Designing a minibinder against CyaY

How can a small protein grip an exposed β-sheet where nonpolar patches lie among charged and polar groups? It must cover the former while compensating the latter for any water they lose. That is the problem at this site on CyaY, an iron-sulfur cluster assembly protein from Serratia proteamaculans.

Target sequence: MNDSEFHQLADQLMLNIEETLDDFDGDADIDYETNGGVMTLSFENGTKIVINRQEPLHQVWLATKTGGYHFNYRDGVWLCDRSDRAFYPLLSEAASAQAGEEVKFA

Starting binder, 94 residues: GLKKLILNKEEVKKFIEEAKKELPKEDVEKLKKYAKDAIVIDIEDGEVVMALFIEKKGKYPPVGAVIFIDDDGYTAEGEISKKIVEFIKKIAKQ

The two are predicted to dock like this:
């Protein structure tokens, strides 16, 4: 994967997260802020989730209350480099736990 | 309310010099590794809730480490000791 391909895929990932949160109709108040390649989700309980583009590595990093994860893009899916976990289910799990209600990303 | 403390590259240098006075050399070396460009500290109602360590300046800056802090303790991405967390809390209260 070249830098241009990574850039497009990472842009799509960030945009998808923003659109999902913009369209979220649940009771939880989830704020997001994007500053360059760093997106921060803020939850009512004071916890956060950080999504970060690691351009030199062609990776997306996810930091949650329970830990950190690094994802490579393979065969249409962002996959964790130390497990077979996919990005969107993992983000959904973390956001749901921190929001206190189901928040689904896909 | 929510307050954000942003340390630019020169302020990170000063932060590291203060860390040398209080932290073990190993912890100081980790801070130097993770915070080459900036440190962002989020403070809610006088309490640090997050610290973000920036390794490289740019449009899409890499994050070297992240700390999340709550009443139960802290979690981190990166090699972050409790002593580092306590030092950040101290600096944020000054």
């Amino acid at each position: 994967m070249n830098d241009s391909e990574f850039h497009q895929l990472a842009d799509q990932l960030m945009l998808n997260i923003e659109e999902t949160l913009d369209d979220f109709d649940g009771d939880a108040d989830i704020d997001y802020e994007t500053n360059g390649g760093v997106m921060t989700l803020s939850f009512e309980n004071g916890t956060k989730i950080v999504i970060n583009r690691q351009e030199p590595l062609h990776q997306v990093w996810l930091a949650t209350k329970t830990g950190g994860y690094h994802f490579n893009y393979r065969d249409g899916v962002w996959l964790c480099d130390r497990s077979d976990r996919a990005f969107y289910p993992l983000l959904s799990e973390a956001a749901s736990a921190q929001a206190g209600e189901e928040v689904k990303f896909a | 309310g929510l307050k954000k403390l942003i340390l630019n590259k020169e302020e990170v240098k000063k932060f590291i010099e203060e860390a040398k006075k209080e932290l073990p050399k190993e912890d100081v070396e980790k801070l130097k590794k993770y915070a080459k460009d900036a440190i962002v500290i989020d403070i809610e109602d006088g309490e640090v809730v997050m610290a973000l360590f920036i390794e490289k300046k740019g449009k899409y800056p890499p994050v070297g480490a992240v700390i999340f802090i709550d009443d139960d303790g802290y979690t981190a991405e990166g090699e972050i000791s409790k002593k580092i967390v306590e030092f950040i809390k101290k600096i944020a209260k000054q």

All structures and binding outcomes here are computed predictions, not measurements. Each mutant is made from, and compared with, the current lead, initially the starting binder. Residues belong to the binder unless marked as the target's.

1. Problem: Does E to S at position 77 improve binding? Solution: No, predicted binding is far worse. E77, on strand 5, rests against target G68 and hydrogen-bonds to target H70. The mutant cannot be placed reliably, so its contacts are unknown. The starting binder stays.

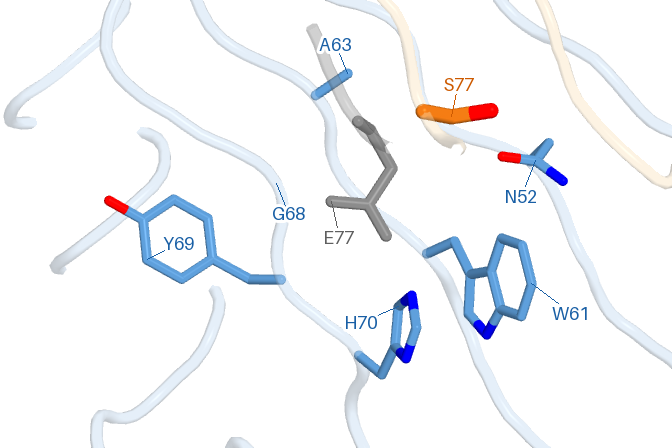
E to S at position 77, with the old side chain gray, the new one orange, and target residues including G68 and H70 blue. Throughout, dashed lines are the polar contacts of just the one model drawn; some don't hold up in repeat predictions, and the text doesn't count them.

2. Problem: Does F to L at position 68 make a weaker binder? Solution: Yes, it is predicted to be weaker. F68, on strand 4, covers target K48, V50, A63 and T64. Leucine offers less nonpolar surface, but without a dependable model of this complex the cause is uncertain. The current lead stands.

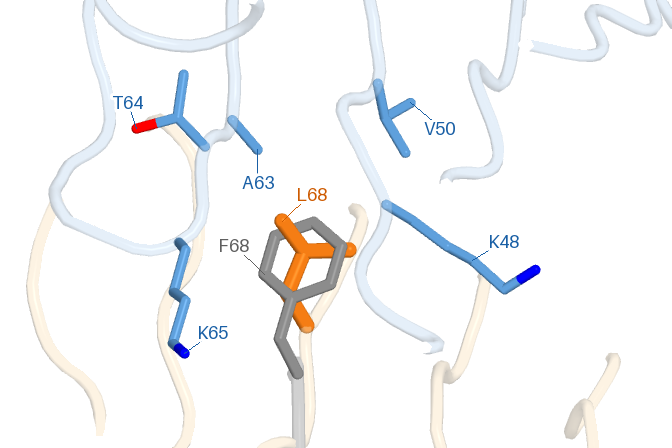
F to L at position 68, beside target K48, V50, A63 and T64.

3. Problem: With P to I at position 62 and F to L at position 68, is the binder stronger or weaker? Solution: Far stronger, by prediction, and this becomes the current lead. On strand 4, I62 keeps proline's contact with target P56 but not target Q54. L68 gives up target V50, which V66 now covers, and D72 gains a salt bridge to target K65. Since L68 alone hurts, the gain appears to need I62, whose β-branched shape may suit a strand better than proline does.

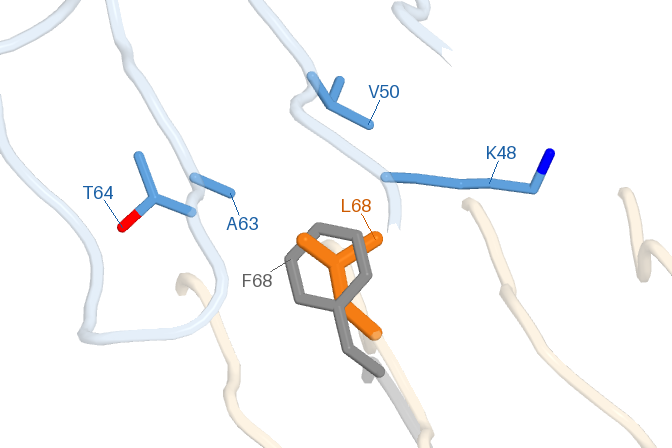
F to L at position 68, with target K48, V50, A63 and T64.

4. Problem: Does a mutant with M to S at position 50 and V to Y at position 63 bind more tightly or more loosely? Solution: Neither; it is expected to bind about as well, and is not kept. On strand 3, S50 retains methionine's contact with target K48 but loses target T40. Y63 adds contacts with target V50 and W61 and a backbone hydrogen bond to target N52. Gains and losses may cancel.

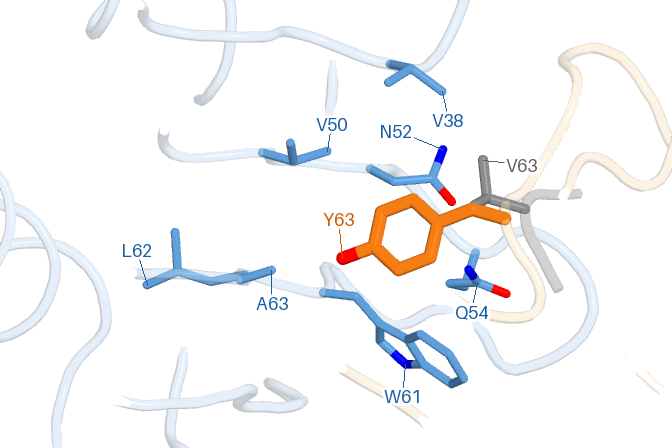
V to Y at position 63, near target V50, N52, Q54 and W61.

5. Problem: Does E to S at position 77 improve the current lead? Solution: No, computed binding stays about the same, so E77 remains. Serine loses target G68 but still touches target W61 and hydrogen-bonds to target H70, now through its backbone. The carboxylate seems dispensable in this background.

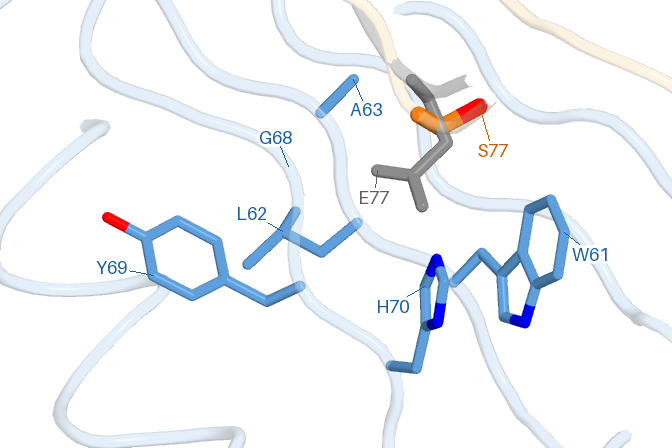
E to S at position 77, near target W61, G68 and H70.

6. Problem: Does Y to N at position 60 weaken binding? Solution: Yes, modelled binding weakens, and the mutation is dropped. Y60 reaches from a loop to target H7, R53 and E55, whereas asparagine only grazes target H7 and E55. A broad ring probably spans these side chains better than a short amide.

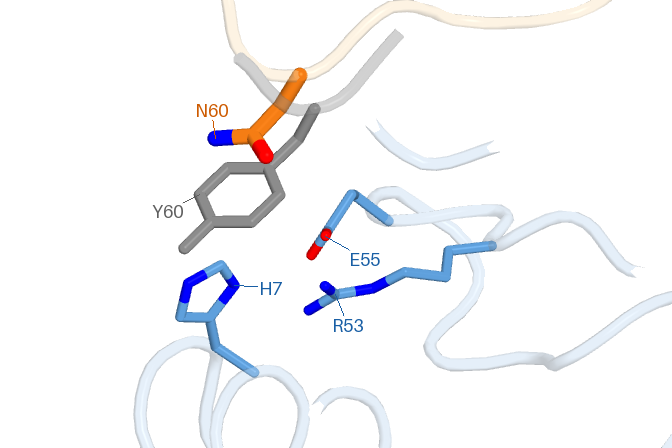
Y to N at position 60, with target H7, R53 and E55.

7. Problem: Would A to Y at position 76 give a stronger or weaker binder? Solution: Weaker, the prediction says, so A76 stays. Alanine merely brushes target G68. Tyrosine lies against target W61, L62 and A63, hydrogen-bonding to target N52 and the target backbone. Meanwhile V66 loses target V50, and T75 loses its hydrogen bond to target T64. The ring may unsettle its neighbours, though the contacts do not clearly explain the decline.

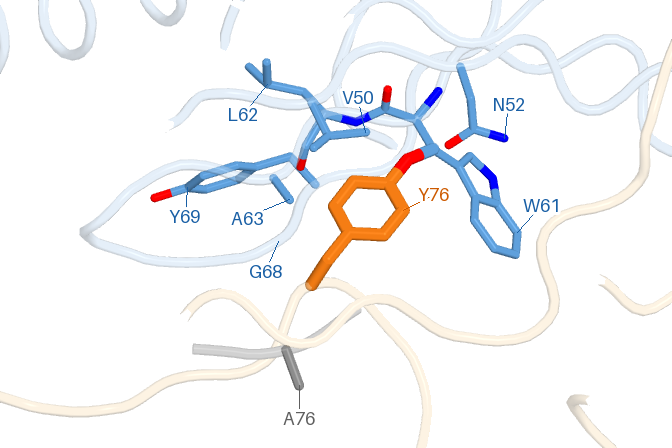
A to Y at position 76, beside target N52, W61, L62 and A63.

8. Problem: Does T to S at position 75 tighten or loosen binding? Solution: It tightens predicted binding, and this mutant becomes the current lead. Threonine, on strand 5, hydrogen-bonds to the backbone of target T64. Serine keeps that bond and adds one to the backbone of target K65, while losing contact with target T66. E44 also gains a salt bridge to target K48. Removing the methyl may let the hydroxyl settle better against this loop.

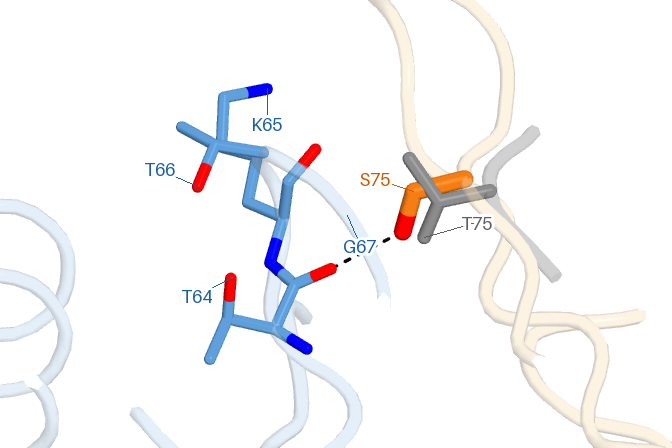
T to S at position 75, with target T64, K65 and T66.

9. Problem: Do Y to K at position 60 and G to Q at position 64 improve binding? Solution: No, computed binding is worse, and neither is kept. K60 holds none of tyrosine's contacts, and Q64, like glycine, only skims the target. I62 also loses target P56, and V63 loses target N52. The missing ring is a plausible cause, but neither mutation is tested alone.

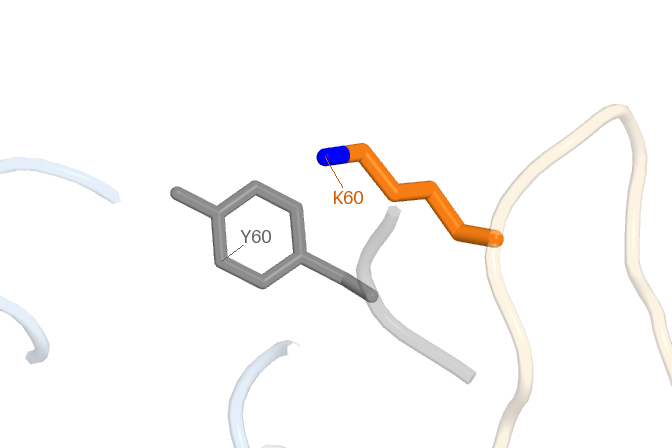
Y to K at position 60, with the old binder overlaid on the new pose and no target residue near enough to draw.

10. Problem: Do Y to Q at position 60 and E to W at position 77 make a weaker binder? Solution: Yes, far weaker in the prediction, so the current lead stands. Glutamine makes only glancing contacts where tyrosine sat against the target. W77 keeps target W61 and H70 and adds target N52 and A63, but loses target G68 and a hydrogen bond to the backbone of target Y69. Either mutation, or both, could be responsible.

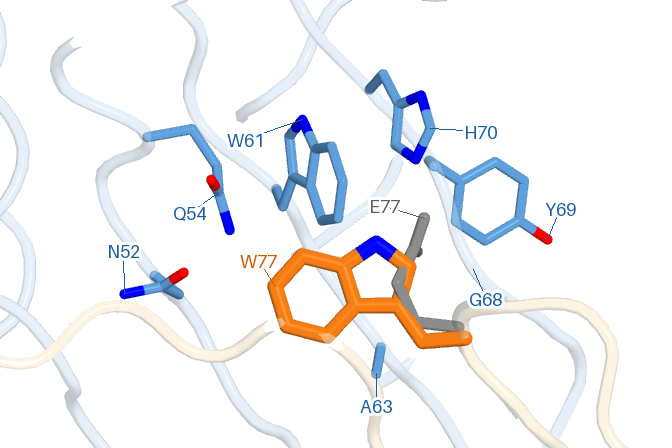
E to W at position 77, near target N52, W61, A63 and H70.

11. Problem: Would D to A at position 72 leave the binder stronger or weaker? Solution: Far weaker, as modelled, so D72 stays. This loop aspartate forms a salt bridge with target K65, while alanine finds no lasting partner. V66, L68 and D70 also lose contacts, suggesting that the charge pair helps seat the wider interface.

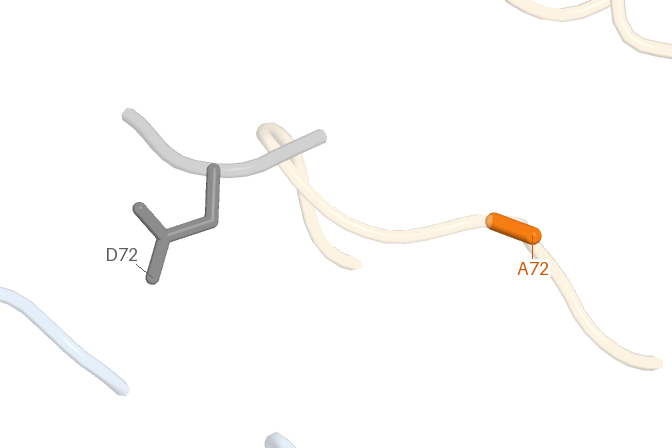
D to A at position 72, with the old binder overlaid on the new pose and no target residue within drawing range.

12. Problem: With M to S at position 50, is binding tighter or looser? Solution: Looser, by prediction, and M50 is retained. Methionine touches target T40, whereas serine scarcely reaches target K48. The salt bridge from E44 to target K48 disappears too. A long nonpolar side chain probably fills this gap better.

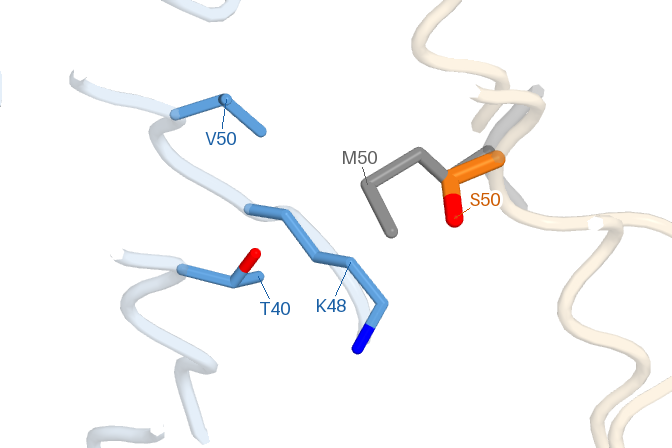
M to S at position 50, with target T40, K48 and V50.

13. Problem: Do P to F at position 61 and V to W at position 63 improve binding? Solution: No, expected binding is far worse, and both are discarded. Proline hardly meets the target, while F61 makes backbone hydrogen bonds to target G36 and N52. W63 extends valine's reach to target V38, V50, I51, W61 and A63. However, Y60 loses target R53 and V66 loses target V50. The added bulk may disturb the fit, but the contacts do not explain so large a drop.

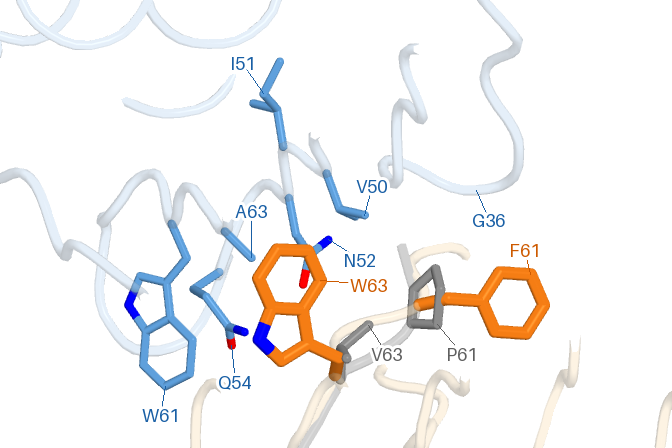
P to F at position 61 and V to W at position 63, near target G36, V50, N52 and W61.

14. Problem: Does E to S at position 77 weaken the current lead, which now carries S75? Solution: No, predicted binding is slightly stronger, and this becomes the current lead. Glutamate touches target W61, G68 and H70 and hydrogen-bonds to target Y69 and H70. Serine only brushes target W61, A63 and G68. The contacts do not explain the small gain.

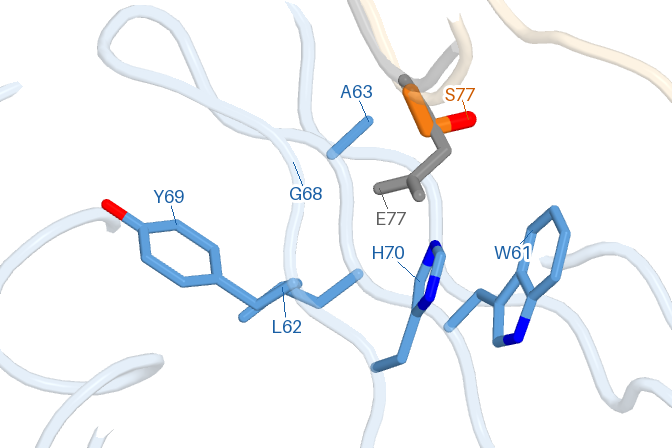
E to S at position 77, beside target W61, A63, G68 and H70.

15. Problem: Do P to N at position 61 and I to M at position 62 tighten or loosen binding? Solution: Computed binding is far looser, so neither is kept. P61 lightly touches target V38 and R53, and I62 rests on target P56. The mutant has no trustworthy placement. Added flexibility where loop meets strand is one possible cause.

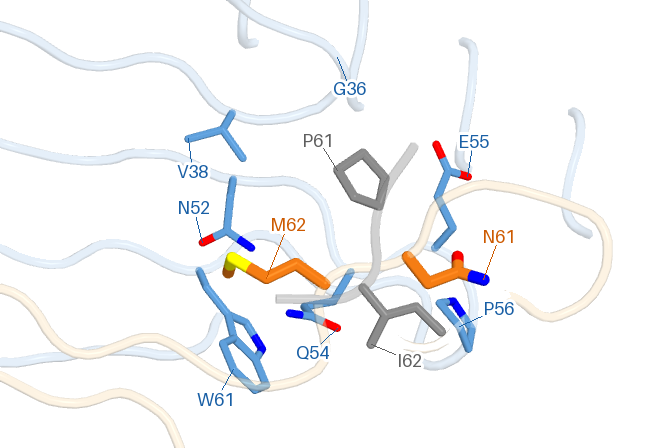
P to N at position 61 and I to M at position 62, near target V38, Q54 and P56.

The best design is mutant 14, carrying P to I at position 62, F to L at position 68, T to S at position 75 and E to S at position 77. It is predicted to bind far better than the start, with a confidently modelled interface.

Final sequence: GLKKLILNKEEVKKFIEEAKKELPKEDVEKLKKYAKDAIVIDIEDGEVVMALFIEKKGKYPIVGAVILIDDDGYSASGEISKKIVEFIKKIAKQ

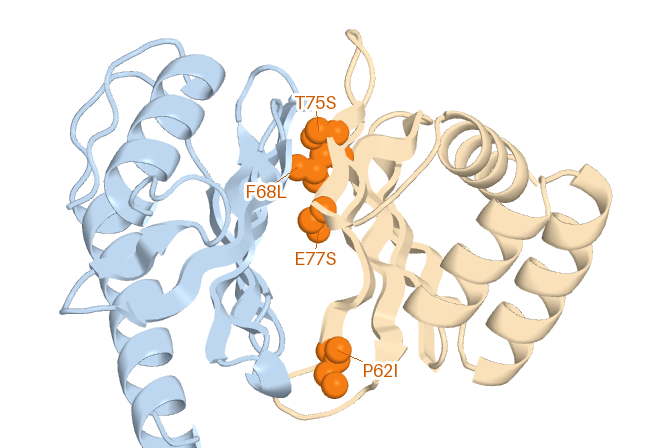
The final complex, with the target pale blue, the binder pale orange and side chains that differ from the start as orange spheres.

What does this target want? The predictions favor moderate-sized nonpolar side chains along strand 4: I62 on target P56, V63 on target N52, and V66 and L68 around target A63. They also favor an aromatic ring at position 60 against target H7, R53 and E55, methionine at position 50 against target T40, and a small hydroxyl at position 75 beside the target backbone. Acidic residues meet the lysines: E44 pairs with target K48, while D70 and D72 pair with target K65. Serine at position 77 helps slightly, and only with the other retained mutations present.

The predictions disfavor removing the charge at position 72, the ring at position 60, or P61 and I62 together. Mutants with new aromatics at positions 61, 63, 76 or 77 make extra contacts, yet none is predicted to bind better.